Mutating a nanobody against a Pandoraea terrae antitoxin

A tryptophan, with its broad ring and hydrogen-bonding nitrogen, sits on a helix at the site studied here. It belongs to the antitoxin Xre/MbcA/ParS-like toxin-binding domain-containing protein of Pandoraea terrae. All structures and outcomes below are computed by a structural model, so they are plausible but untested.

Target: MGANNRALTTKQPERISGLSGLIRQVQTMIEHSGNPDKFNAAQWVDQWIETPNPALGGIRPSALMDTVAGQALVSSVLSKMLSGAYA

Starting nanobody: QVQLQESGGGLVQAGGSLRLSCAASGRAFLLMNMGWFRQAPGKEREFVAAVDPSGGSTYYADSVKGRFTISRDNAKNTVFLQMNSLKPEDTAVYYCAGSLSLPLSSDPDSYDYWGKGTQVTVSS

Numbering runs sequentially along each chain, without an antibody scheme. Mutations are always in the binder, and three-letter names denote target residues unless marked otherwise. Each step modifies the incumbent, the best design so far.

Step 1 changes leucine 31 to alanine in the binding loop CDR1 and glycine 56 to arginine in CDR2. The leucine nestles among Val26, Met29, Ile30, Phe39, Trp44 and Leu82; the glycine grazes Pro54. The variant is expected to be a much weaker binder. It has no reliable placement, perhaps because alanine leaves that hydrophobic pocket unfilled, though arginine may also interfere.

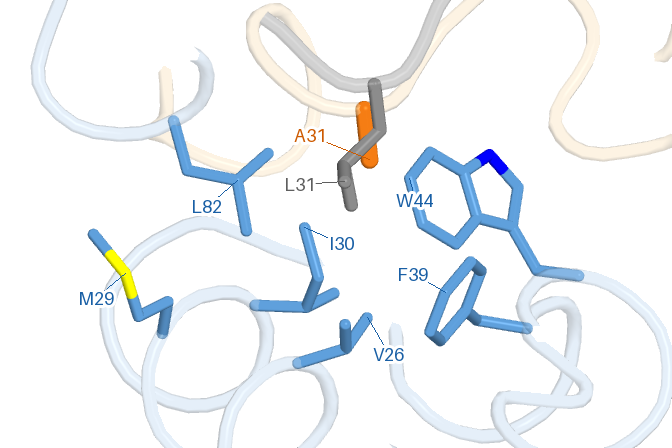
Leucine 31 (gray) to alanine (orange), with target residues including Phe39 and Trp44 in blue. These views use one predicted model apiece and draw its polar contacts as dashes; the discussion ignores those that don't recur across predictions.

Step 2 mutates asparagine 33 to threonine in CDR1 and serine 101 to asparagine in CDR3. Neither original residue touches the target consistently. A stronger binder is expected, and it becomes the incumbent. The new asparagine hydrogen-bonds to Gln47, plausibly through its longer reach, while threonine makes no lasting contact.

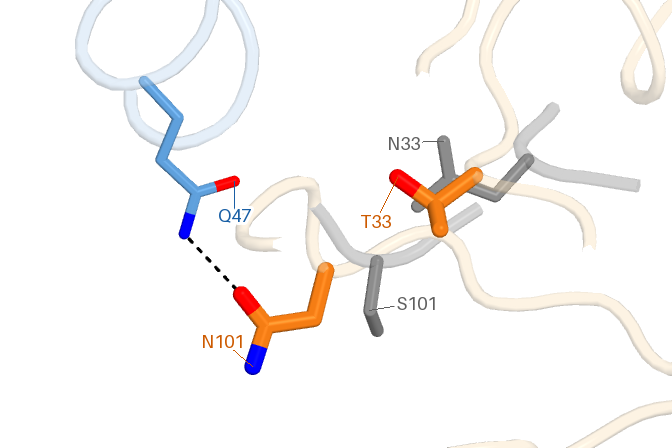
Serine 101 to asparagine and asparagine 33 to threonine, with target Gln47.

Step 3 takes leucine 30 to isoleucine and leucine 100 to phenylalanine. The first rests on Met29 and Leu82, the second on Pro36 and Phe39. This design is expected to bind more strongly, and both mutations are kept. Each retains its partners, so the gain may reflect better shape, such as an aromatic ring lying against proline and phenylalanine.

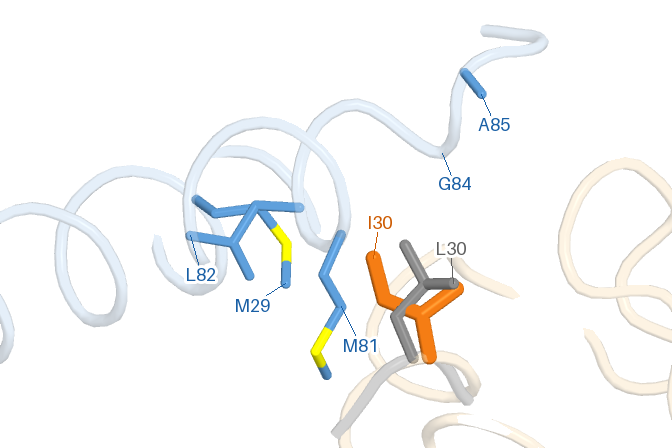
Leucine 30 to isoleucine, near target Met29 and Leu82.

Step 4 combines leucine 31 to isoleucine, serine 54 to tyrosine, phenylalanine 100 to proline and leucine 102 to proline. Positions 31 and 100 share Phe39, serine brushes Pro54, and leucine 102 lies against Trp44, Gln47 and Trp48. The expected result is a weaker binder. The pose shifts, with tyrosine taking over the patch that position 102 abandons. Proline may distort CDR3, which loses its hydrogen bonds to Gln47.

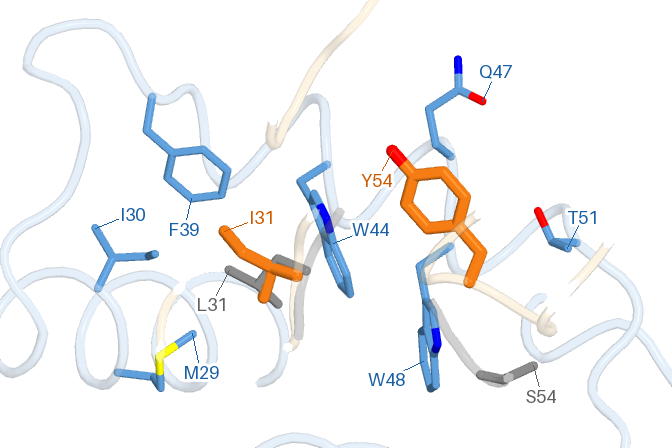
Leucine 31 to isoleucine and serine 54 to tyrosine, around target Phe39, Trp44 and Trp48.

Step 5 changes isoleucine 30 to valine, leucine 102 to tryptophan, aspartate 112 to arginine and tyrosine 113 to phenylalanine. The originals respectively touch Met29 and Leu82, cover both tryptophans, form a salt bridge with Lys38, and skim Pro36 through Lys38. Binding is expected to weaken. Tryptophan adds Thr51 and arginine reaches Asp37's backbone, but losing the salt bridge and position 30's contact with Met29 may outweigh this.

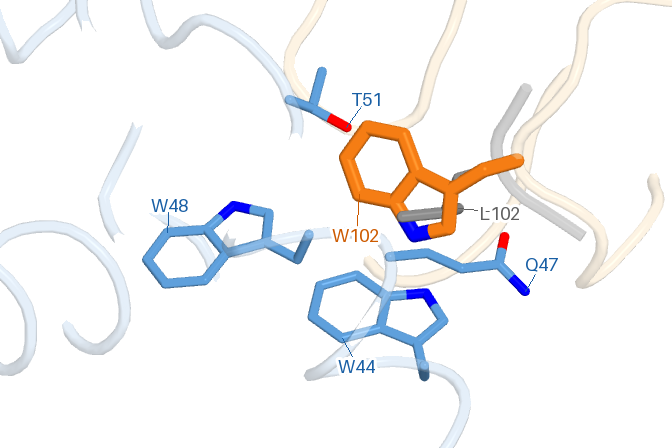
Leucine 102 to tryptophan, beside target Trp44, Trp48 and Thr51.

Step 6 brings glycine 26 to arginine, phenylalanine 29 to serine, leucine 102 to valine and proline 108 to glutamate. Only the leucine has steady partners: Trp44, Gln47 and Trp48. Expected to be a stronger binder, this variant becomes the incumbent. Valine keeps those partners and the backbone hydrogen bond to Gln47, while binder Arg27 gains bonds to the backbones of Leu82 and Ser83. A snugger valine or a resettled CDR1 could be responsible.

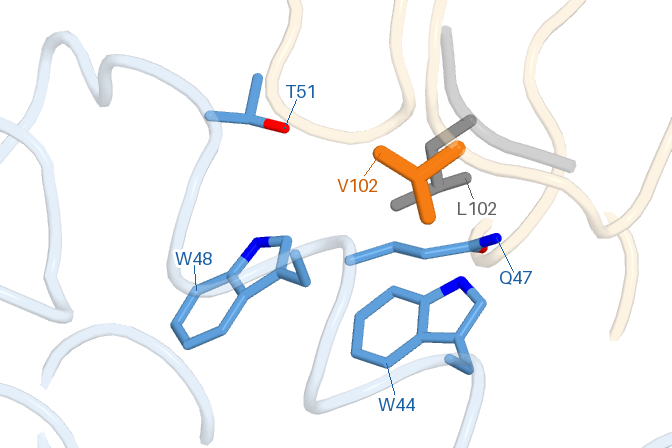
Leucine 102 to valine, beside target Trp44, Gln47 and Trp48.

Step 7 tries serine 54 to arginine, asparagine 101 to methionine, valine 102 to alanine and tyrosine 113 to arginine. Serine now hydrogen-bonds to Trp48 and Asn53, valine covers the tryptophans, and the others make glancing contact. A far weaker binder is expected. Arginine 54 spreads over the tryptophans and methionine meets Phe39 and Gln43, but alanine disengages, probably being too short.

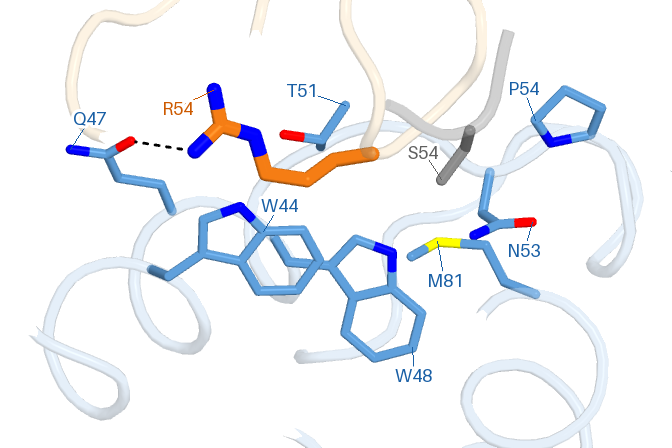
Serine 54 to arginine, near target Trp44, Gln47 and Trp48.

Step 8 mutates arginine 27 to histidine, isoleucine 30 to serine, proline 103 to aspartate and tyrosine 113 to histidine. The first two contact Met29 and Leu82, proline rests on Gln47, and tyrosine skims Pro36 and Asp37. Predicted binding falls steeply. No dependable pose emerges; a small polar serine may suit its hydrophobic neighbours poorly.

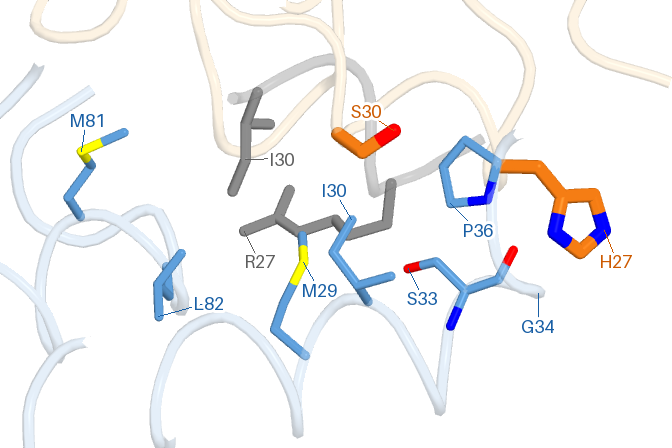
Arginine 27 to histidine and isoleucine 30 to serine, overlaid on the incumbent's pose near target Met29 and Leu82.

Step 9 returns asparagine 101 to serine and valine 102 to leucine. Asparagine by now only grazes Gln43 and Gln47, while valine sits on the tryptophans. The reversion is expected to be a weaker binder. Leucine keeps valine's partners, but binder Pro53 and Pro103 lose theirs, suggesting that extra bulk disturbs nearby packing.

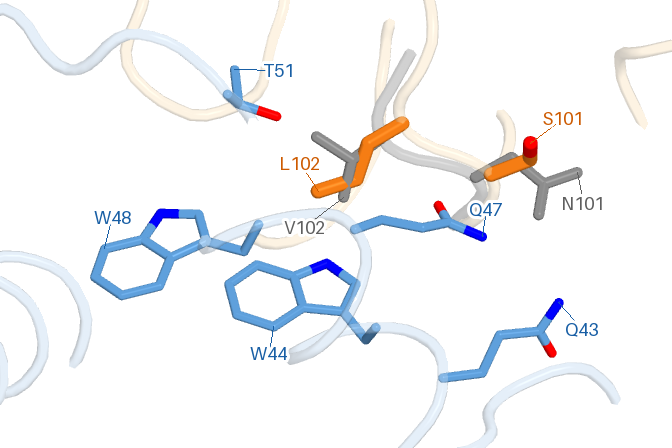
Valine 102 to leucine and asparagine 101 to serine, with target Trp44, Gln47 and Trp48.

Step 10 changes isoleucine 30 to leucine, proline 53 to tyrosine, phenylalanine 100 to tryptophan and proline 103 to tyrosine. Their respective partners include Met29, Trp44, Phe39 and Gln47. The design is expected to bind much more weakly. Leucine moves to Tyr86, tyrosine 53 moves to Trp48 and Met81, and tryptophan adds Lys38. The larger rings may prevent close seating.

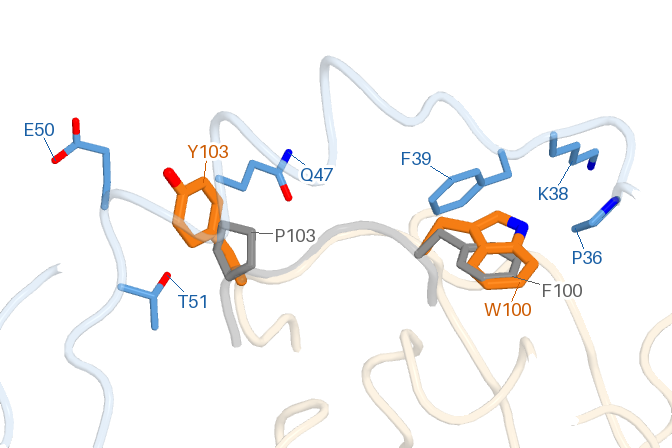
Phenylalanine 100 to tryptophan and proline 103 to tyrosine, with target Pro36, Phe39 and Gln47.

Step 11 reverts phenylalanine 100 to leucine and valine 102 to leucine, which face Pro36 and Phe39 and the tryptophan pair, respectively. A much weaker binder is expected. The packing partners persist, but position 102 loses its backbone hydrogen bond to Gln47, hinting that shape matters beyond hydrophobicity.

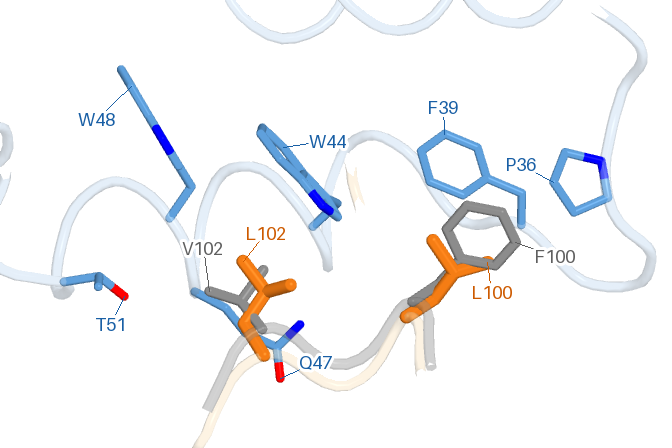
Phenylalanine 100 and valine 102 to leucine, near target Phe39, Trp44 and Trp48.

Step 12 pairs serine 54 to leucine with valine 102 to isoleucine. Serine bonds to Trp48 and Asn53, and valine presses on Trp44, Gln47 and Trp48. Expected binding drops sharply. Leucine trades the hydrogen bonds for contact with Trp44 and Met81, and isoleucine retains only the backbone bond to Gln47. Either loss could explain the result.

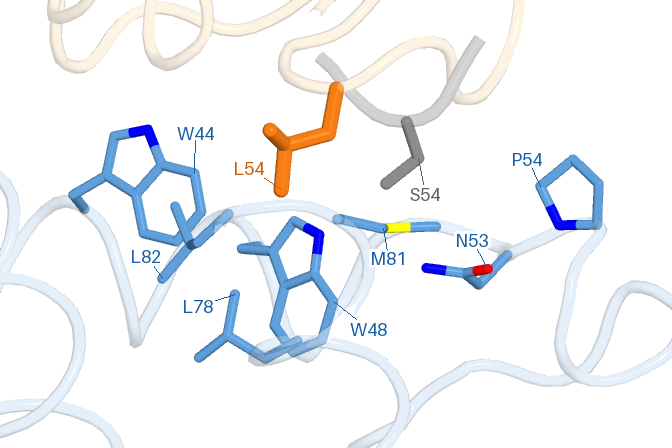
Serine 54 to leucine, among target Trp44, Trp48, Asn53 and Met81.

Step 13 takes leucine 31 to isoleucine and proline 53 to glutamine. Both originals touch Trp44, and leucine also meets the target's Ile30 and Phe39. This is expected to be a far weaker binder. Its placement is uncertain, so contacts offer no explanation.

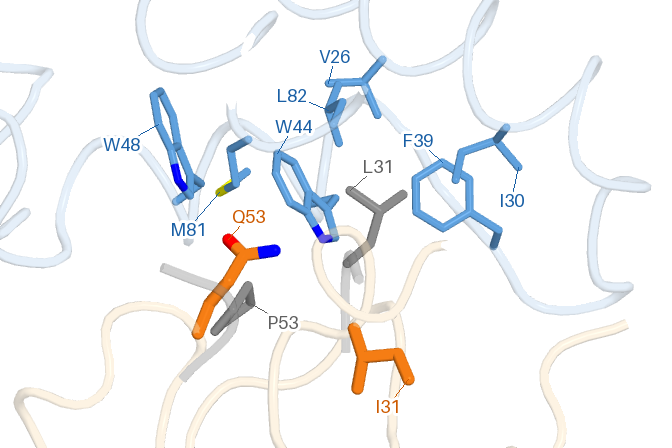
Leucine 31 to isoleucine and proline 53 to glutamine, around target Phe39 and Trp44.

Step 14 changes proline 53 to phenylalanine and phenylalanine 100 to tyrosine. The former leans on Trp44, the latter on Pro36 and Phe39. Much weaker binding is predicted. The model settles on no pose; bulk at 53 or a hydroxyl at 100 may be hard to accommodate.

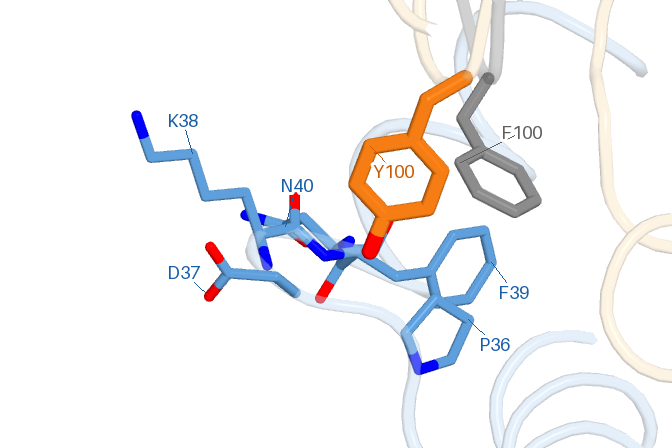
Phenylalanine 100 to tyrosine, overlaid on the incumbent's pose near target Pro36 and Phe39.

Step 15 combines arginine 27 to glycine, glycine 55 to leucine, asparagine 101 to methionine and valine 102 to threonine. Arginine holds Leu82 and Ser83, valine meets the tryptophans, glycine brushes Pro54, and asparagine skims Gln47. The variant is expected to be a much weaker binder. It cannot be placed reliably, possibly because arginine's bonds are gone and threonine brings polarity to an aromatic surface.

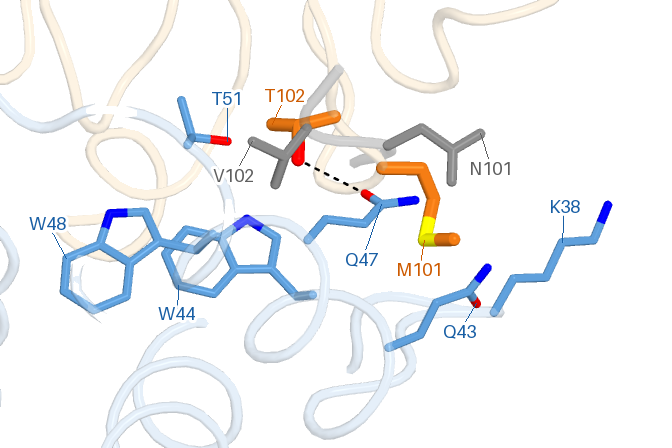
Valine 102 to threonine and asparagine 101 to methionine, with target Gln43, Trp44 and Gln47.

Step 16 mutates arginine 27 to tyrosine, serine 57 to glycine, phenylalanine 100 to isoleucine and tyrosine 113 to glutamate. Arginine bonds to the target backbone, phenylalanine covers Pro36 and Phe39, and serine and tyrosine lightly touch Thr51 and Asp37, respectively. A far weaker binder is expected. Without a trustworthy pose, the cause stays open.

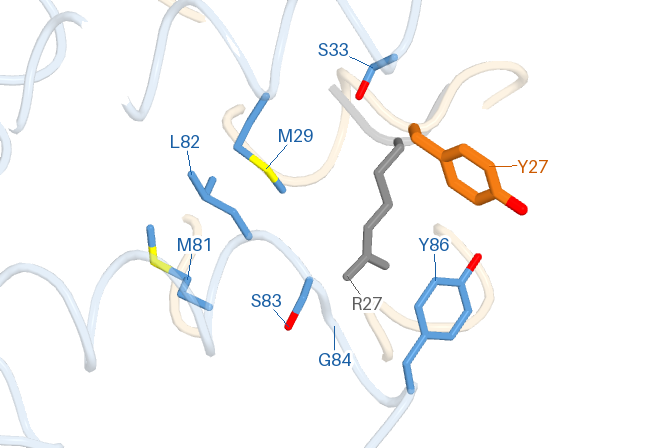
Arginine 27 to tyrosine, near target Met29, Leu82 and Ser83.

Step 17 changes glycine 56 to aspartate and tyrosine 113 to methionine. Glycine grazes Pro52 and Pro54, and tyrosine grazes Pro36 and Asp37. The design is expected to bind far more weakly. Aspartate presses on Pro54, methionine makes no steady contact, and binder Asp52 leaves Thr51. A charge against nonpolar proline may be costly.

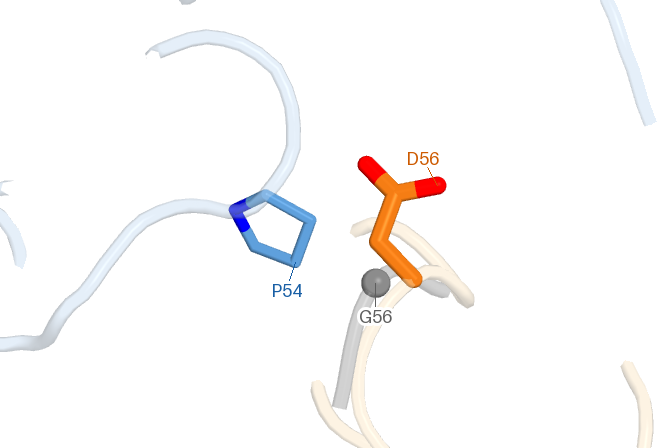
Glycine 56 to aspartate beside target Pro54, with the incumbent overlaid on the new pose.

The best design comes from step 6, carries the mutations of steps 2, 3 and 6, and is expected to be a much stronger binder than the start.

Final nanobody: QVQLQESGGGLVQAGGSLRLSCAASRRASILMTMGWFRQAPGKEREFVAAVDPSGGSTYYADSVKGRFTISRDNAKNTVFLQMNSLKPEDTAVYYCAGSFNVPLSSDEDSYDYWGKGTQVTVSS

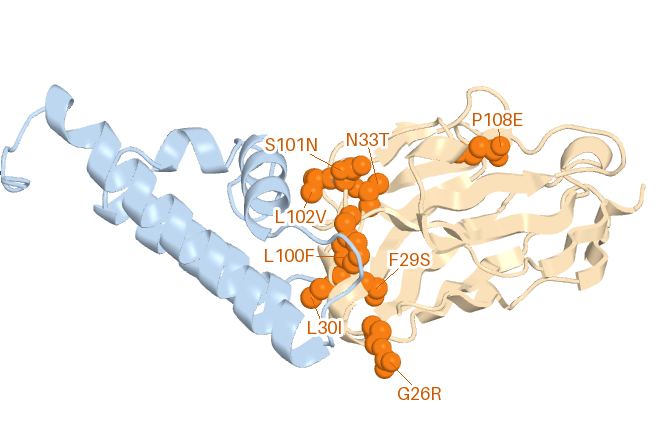
The final complex, with the target pale blue, the binder pale orange and mutated side chains as orange spheres.

The predictions favor closely fitted hydrophobic residues in the binder: Leu31 against the target's Phe39 and Trp44, Val102 on its tryptophan pair, Phe100 on its Pro36 and Phe39, Ile30 on its Met29 and Leu82, and Pro53 on its Trp44. They also favor hydrogen bonds from binder Arg27 and Ser54, and from the backbone at positions 31 and 102. They disfavor shrinking the side chains at 30 and 31, replacing the valine at 102, and adding bulk at 53 through 56. Because every step changes several residues, these preferences remain inferences from combinations.